The target was a Gp49-like protein of the PF05973 family, from Bacteroidales. Its binding site spanned a helical surface and a neighbouring strand, and the binder was a 126-residue nanobody.

Target sequence: MDEQIREIFYSEDYESFYSMLNVRQQEKYDYVEHIIKTQRIVNSKFIKKIEGSEFYEARISVGSDEYRTIVFAINASNFVDCSQVLFLNSFLKKDKKQYKKEVRKAEKLIEKYLED

Starting nanobody: QVQLVESGGGLVQAGDSLRLSCAASGRTSSDYAIGWFRQALGKEREFVAVIRIGRGKTYYTDSVKGRFTISRDNAKNTVYLQMNSLKPEDTAVYYCARLDNVFVSNLFEPEKYDYWGQGTQVTVSS

Modelled complex:
Amino acid sequence: MDEQIREIFYSEDYESFYSMLNVRQQEKYDYVEHIIKTQRIVNSKFIKKIEGSEFYEARISVGSDEYRTIVFAINASNFVDCSQVLFLNSFLKKDKKQYKKEVRKAEKLIEKYLED
Amino acid sequence: QVQLVESGGGLVQAGDSLRLSCAASGRTSSDYAIGWFRQALGKEREFVAVIRIGRGKTYYTDSVKGRFTISRDNAKNTVYLQMNSLKPEDTAVYYCARLDNVFVSNLFEPEKYDYWGQGTQVTVSS
Repeated sequence: MDEQIREIFYSEDYESFYSMLNVRQQEKYDYVEHIIKTQRIVNSKFIKKIEGSEFYEARISVGSDEYRTIVFAINASNFVDCSQVLFLNSFLKKDKKQYKKEVRKAEKLIEKYLED
Repeated sequence: QVQLVESGGGLVQAGDSLRLSCAASGRTSSDYAIGWFRQALGKEREFVAVIRIGRGKTYYTDSVKGRFTISRDNAKNTVYLQMNSLKPEDTAVYYCARLDNVFVSNLFEPEKYDYWGQGTQVTVSS
């Protein structure tokens, strides 16, 4: 049983997207969440910094489909030291234009959820 | 250690309501699930409802949808099962249980749950 070192907070947008996934897709999402909760150093296969932003992308593969979740590290300047993360929006990655729109959406969403 | 104590069971008439409580003690993480299972005499234990703590997502077996509601008191470490429109078929010992490995496939399988309460009897007479 792995001890949790990070607490995940979930936006309504994330939960709405997750709830529409089938069971197999949800299992893959649960696995990536588990990795994020339990591993101090998370392999770039699962989490990666989005250059030019304050966000990270969580990466979820289901067969040939690649899903992304936009993630904010709440209480540290880097992911390794972070103990609280916020999952914002999640989507099936299609192209760069859509990806840019999703990052802009996350910028707007974050204002709703951050408070001391 | 984690301990779970059910309460609120009893004998009621068909159509009545009853609220079960599951009080948890011991150290809890932010991500786990609390489920309700039931076992009627001579039958296998079956899934009733589950709530994933931290994200609030709930799941129900089909036979109780619309009648039962699982919820959590944010101020207390207590999970409730509100049971409305009770039927004789709901008669069973009701158990609460905790699952720390919250993969969605584990939510419905009693053998995957790590901690169990002692159960509370619910009897619905016609």

All structures and binding changes described here were computed, not measured. Numbering runs sequentially along each chain, without an antibody scheme. Each variant was built on the running best, initially the starting nanobody.

## Variant 1: positions 31, 52 and 100

Benchmarked against the running best, the variant combining Asp31 to Asn, Arg52 to Gln and Asp100 to Lys ranked lower for predicted binding. Asp31 in CDR1 and Arg52 in CDR2 had formed salt bridges with target Lys37 and Asp30, respectively, while Asp100 in CDR3 had rested against target Met1. The variant could not be placed reliably, perhaps because neutral amides cannot replace those charge pairs.

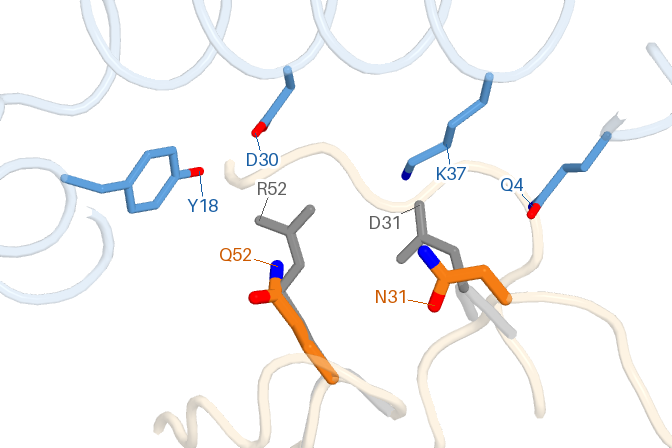
Asp31 to Asn and Arg52 to Gln overlaid on the earlier pose, with old side chains gray, new ones orange, and target Gln4, Tyr18, Asp30 and Lys37 blue. These views use one predicted model apiece and draw its polar contacts as dashes; the text counts only contacts that most of the models share.

## Variant 2: positions 55 to 57

It seemed that Arg55 to Lys, Gly56 to Ser and Lys57 to Thr, all in CDR2, left predicted affinity higher. Lys55 kept arginine's contacts with target Tyr10, Tyr18 and Glu33, but formed a salt bridge to Asp30 in place of Glu15. Ser56 and Thr57 only grazed the target, while CDR1 gained hydrogen bonds to target Glu7 and Tyr10. All three mutations were carried forward.

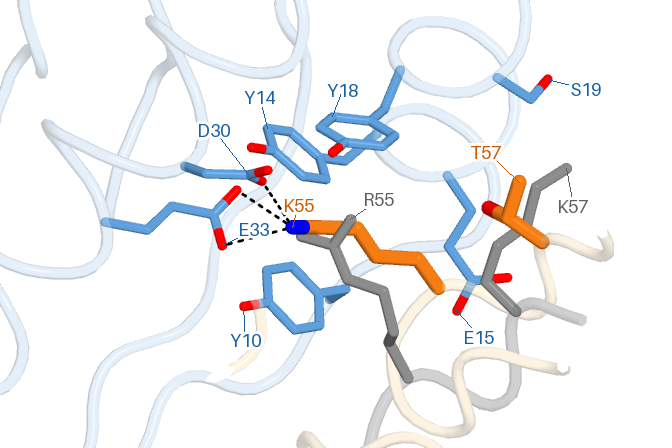
Arg55 to Lys and Lys57 to Thr, with target Tyr10, Glu15, Tyr18, Asp30 and Glu33.

## Variant 3: positions 59 and 105

With Tyr59 to Asp and Ser105 to Tyr on the binder, computed affinity decreased sharply. Tyr59 in CDR2 had hydrogen-bonded to target Gln26, and Ser105 in CDR3 had brushed target Glu27. No dependable pose emerged; aspartate may have been too short, or tyrosine too bulky.

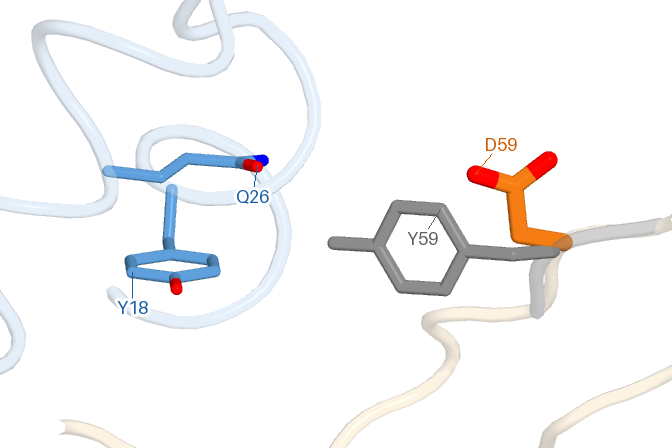
Tyr59 to Asp overlaid on the earlier pose, with target Tyr18 and Gln26.

## Variant 4: positions 29 and 30

Against the running best, Ser29 to Arg with Ser30 to Thr ranked higher for predicted binding. In CDR1, position 29 traded a faint contact with target Glu7 for one with Gln4. Thr30 kept serine's contacts with target Glu7 and Phe9 but lacked its hydrogen bond to the Ile8 backbone, which reappeared in later structures. These contacts did not explain the gain. Both mutations were kept.

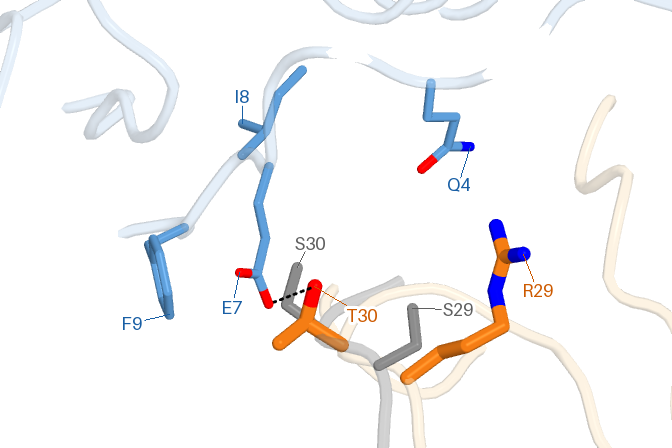
Ser29 to Arg and Ser30 to Thr, with target Gln4, Glu7, Ile8 and Phe9.

## Variant 5: position 56

Ser56 to Ile appeared to leave modelled affinity about where it was. Serine had skimmed target Glu15, whereas isoleucine hydrogen-bonded to it through its own backbone. CDR1 lost contacts with target Phe9 and Tyr10, possibly offsetting that bond. Ser56 stayed.

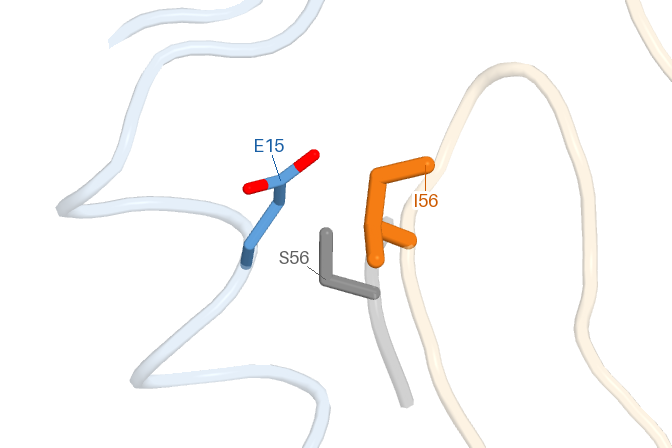
Ser56 to Ile beside target Glu15.

## Variant 6: position 54

With Gly54 to Asn in CDR2, predicted affinity roughly matched the running best. Asparagine settled against target Tyr10, which glycine had hardly reached, but binder Asp31 lost its hydrogen bond to that tyrosine and Thr30 its packing with target Phe9. The trade looked even, and Gly54 remained.

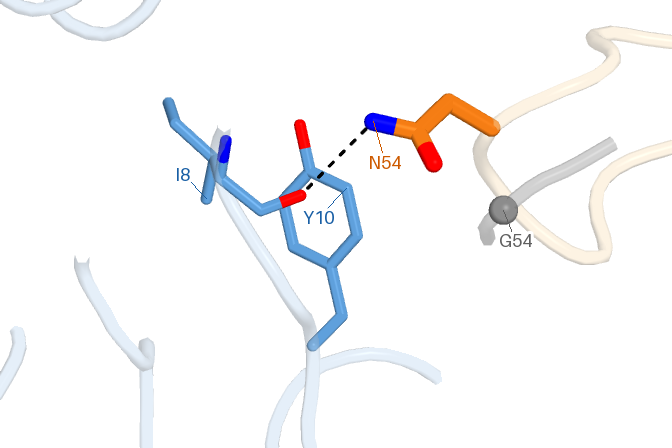
Gly54 to Asn, with target Ile8 and Tyr10.

## Variant 7: position 104

Compared with the running best, Val104 to Leu ranked far lower for predicted binding. This CDR3 valine had nestled against target Val23, Gln26 and Glu27, its backbone hydrogen-bonded to target Asp30. Leucine, also hydrophobic but longer, gave no trustworthy pose, suggesting a tight fit.

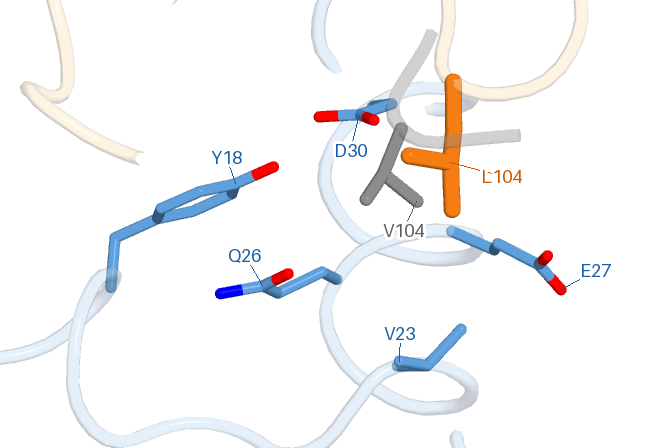
Val104 to Leu, with target Val23, Gln26, Glu27 and Asp30.

## Variant 8: positions 52 and 104

It seemed that Arg52 to Glu with Val104 to Ile left computed affinity much lower, and the pose was unresolved. Glutamate would face target Asp30 with a like charge where arginine had made a salt bridge, while isoleucine might crowd valine's niche. Either could have been responsible.

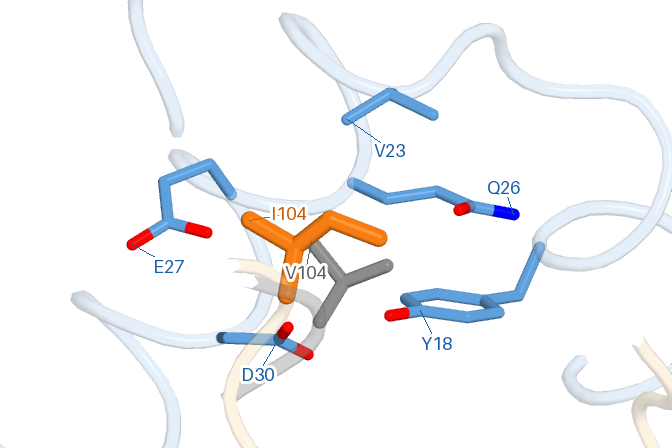
Val104 to Ile overlaid on the earlier pose, with target Val23, Gln26 and Glu27.

## Variant 9: position 104

With Val104 to Lys on the binder, predicted affinity fell far below the running best, and no convincing pose was found. Although target Glu27 offered an opposite charge nearby, a long, charged side chain probably could not reproduce valine's compact packing.

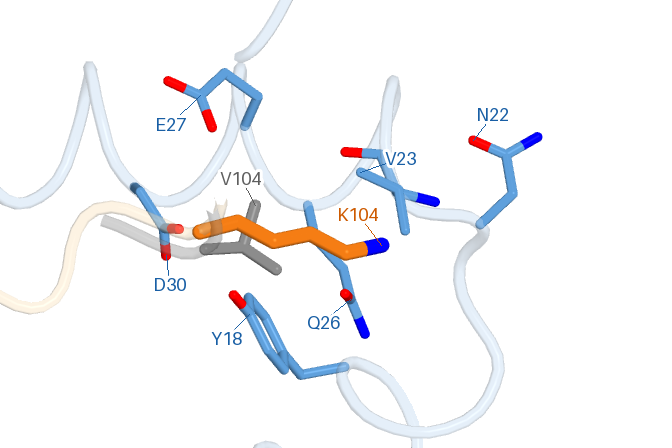
Val104 to Lys overlaid on the earlier pose, with target Val23, Gln26, Glu27 and Asp30.

## Variant 10: position 106

Benchmarked against the running best, Asn106 to Glu ranked higher for modelled binding. Neither residue made lasting contact with the target from this CDR3 position. Binder Ser56 gained a hydrogen bond to target Glu15, so the benefit may have been indirect. Glu106 was carried forward.

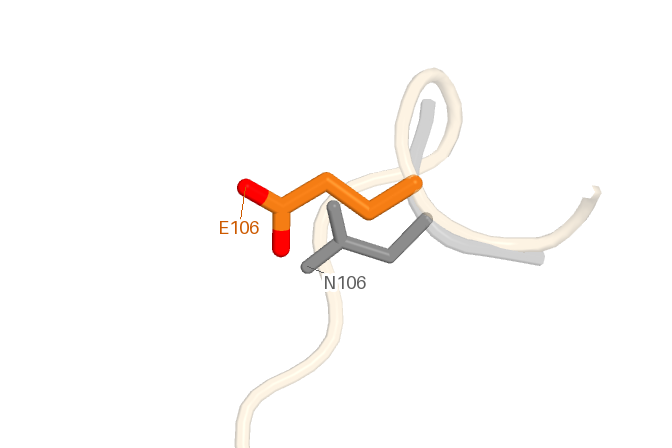
Asn106 to Glu, with no target residue near enough to draw.

## Variant 11: position 55

Lys55 to Trp appeared to leave predicted affinity far lower. Tryptophan still lay against target Tyr10, Tyr14 and Tyr18, but the salt bridge to Glu33 disappeared, as did some packing by binder Thr30 and Thr57. New hydrogen bonds from CDR2 to target Glu15 apparently could not compensate.

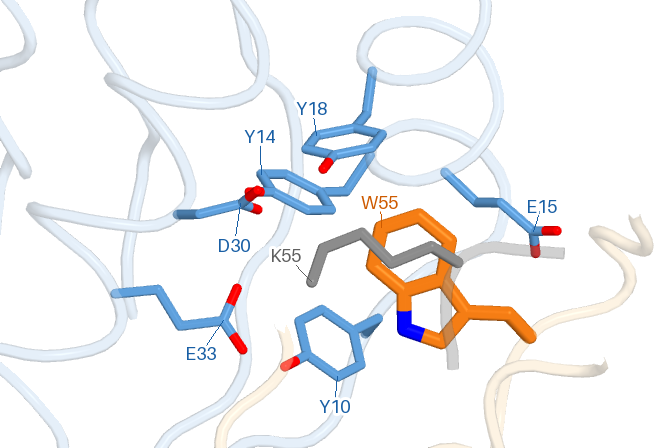
Lys55 to Trp, with target Tyr10, Tyr14, Glu15, Tyr18 and Glu33.

## Variant 12: position 56

With Ser56 to Arg on the binder, computed affinity was about level with the running best. A salt bridge and packing replaced serine's hydrogen bond to target Glu15. Charge pairs must repay the cost of shedding water, which may explain the lack of gain. Ser56 was retained.

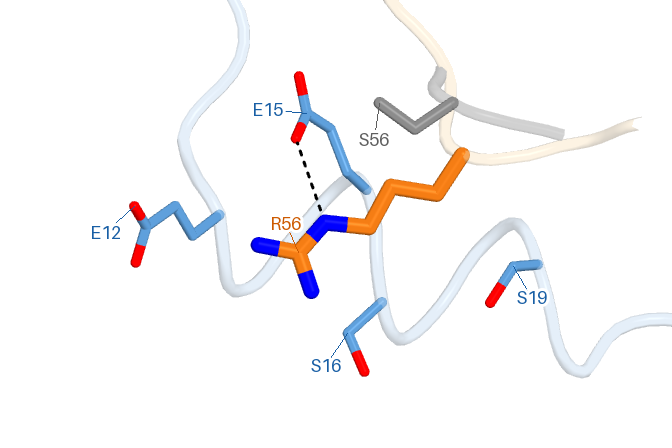
Ser56 to Arg, with target Glu12, Glu15, Ser16 and Ser19.

## Variant 13: position 55

Set against the running best, Lys55 to Arg ranked far lower for predicted binding. Restoring the starting residue preserved the salt bridge to target Glu33 and added one to Glu15, but gave up packing with Tyr14 and Tyr18. Charge alone therefore seemed insufficient: lysine's slender chain probably fitted among the tyrosines better than arginine's broad tip.

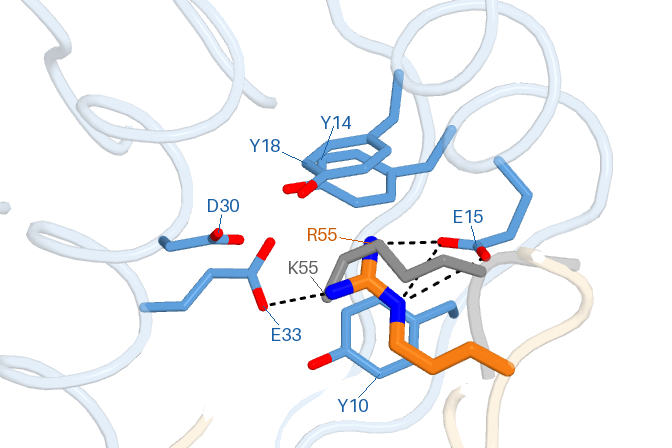
Lys55 to Arg, with target Tyr10, Tyr14, Glu15, Tyr18 and Glu33.

## Variant 14: positions 30 and 31

It seemed that Thr30 to Ser with Asp31 to Lys left modelled affinity much lower, with no reliable pose. Thr30 had lain along the target's strand, and Asp31 had paired with target Lys37 despite sitting near the like-charged Glu33. Reversing that charge plausibly brought repulsion from Lys37, though neither mutation was tested alone.

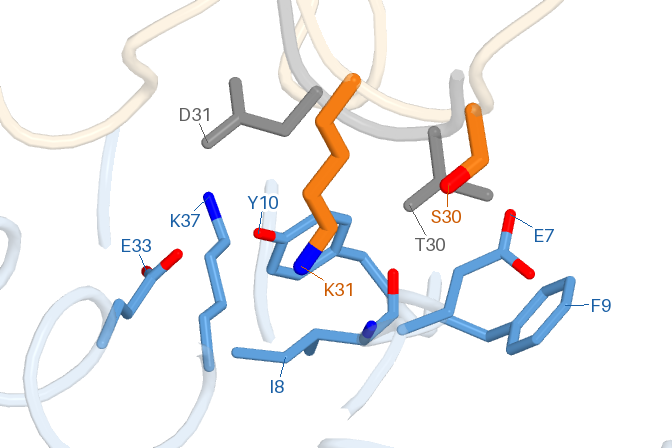
Thr30 to Ser and Asp31 to Lys overlaid on the earlier pose, with target Glu7, Phe9, Glu33 and Lys37.

## Variant 15: position 30

With Thr30 to His on the binder, predicted affinity dropped steeply. Histidine kept the packing with target Glu7 and Phe9 but hydrogen-bonded to Glu7 instead of the Ile8 backbone, and binder Lys55 lost its packing with target Tyr14. The ring may have been too large, although these shifts hardly explained so big a drop.

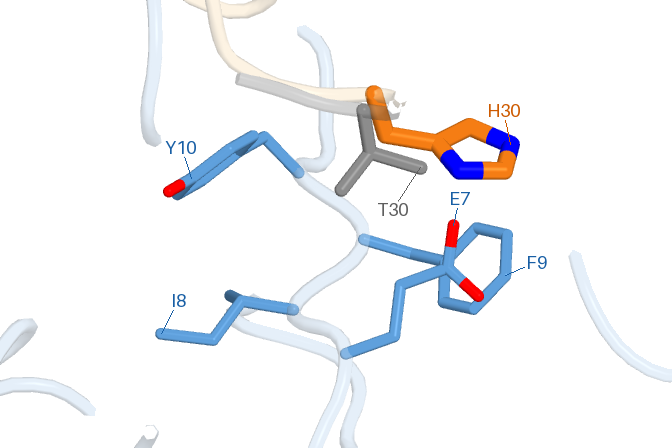
Thr30 to His, with target Glu7, Ile8, Phe9 and Tyr10.

## Variant 16: position 102

Compared with the running best, Val102 to Pro ranked far higher for predicted binding. Both residues merely brushed target Asp30, but the neighbouring binder residue Asn101 gained a hydrogen bond and packing with target Lys37. Proline restricts the backbone and may have held CDR3 in a favorable shape. It was kept.

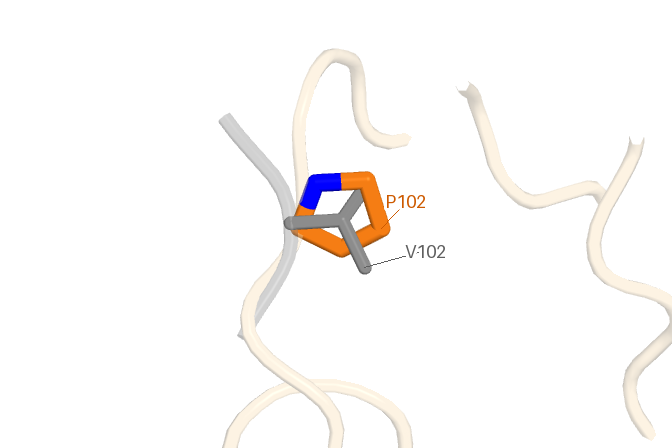
Val102 to Pro, with no target residue close enough to show.

## Variant 17: positions 29, 52 and 101

Together, Arg29 to Gln, Arg52 to Phe and Asn101 to Lys appeared to leave computed affinity far lower, and the pose was uncertain. Arg29 and Asn101 had both hydrogen-bonded to target Gln4. Phenylalanine could not supply Arg52's polar bonds to target Tyr18 and Asp30, and Lys101 might have repelled target Lys37, but the effects could not be separated.

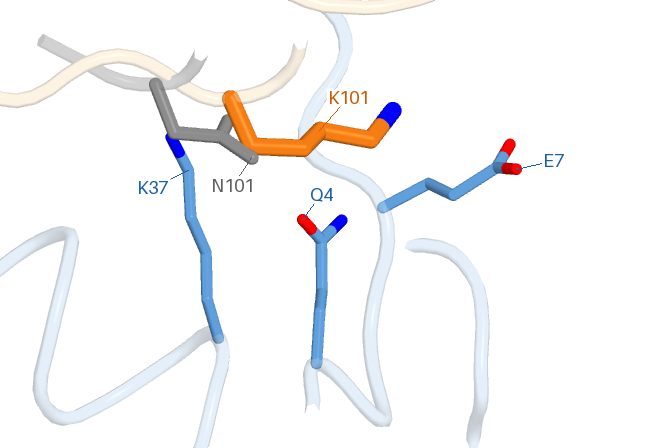
Asn101 to Lys, with target Gln4, Glu7 and Lys37.

## The overall best

Variant 16 was the best design, with a confidently modelled interface and predicted binding far above the start. It carried Ser29 to Arg, Ser30 to Thr, Arg55 to Lys, Gly56 to Ser, Lys57 to Thr, Val102 to Pro and Asn106 to Glu.

Final nanobody: QVQLVESGGGLVQAGDSLRLSCAASGRTRTDYAIGWFRQALGKEREFVAVIRIGKSTTYYTDSVKGRFTISRDNAKNTVYLQMNSLKPEDTAVYYCARLDNPFVSELFEPEKYDYWGQGTQVTVSS

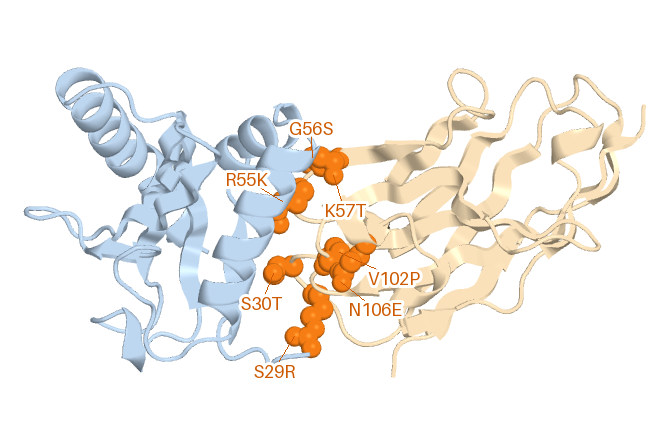
The final complex, with the target pale blue, the binder pale orange and side chains that differ from the start as orange spheres.

## What this target wanted

The predictions favored closely fitting side chains with complementary charges. The clearest preferences were lysine at binder position 55, lying among target Tyr10, Tyr14 and Tyr18 and reaching Glu33; compact valine at 104, against target Val23, Gln26 and Glu27; and a small hydroxyl-bearing residue at 30, beside the target's strand. They also favored keeping binder Asp31, Arg52 and Tyr59 opposite target Lys37, Asp30 and Gln26, respectively, though these were changed only in combinations. Binder Phe103 packed broadly along a target helix but was never varied.

Predicted binding also benefited from Pro102 and Glu106, CDR3 residues with little or no target contact, whereas extra contacts at 54 and 56 brought no clear gain. The predictions argued against larger side chains at 30, 55 and 104, and, less directly, against removing or reversing the charges at 31 and 52.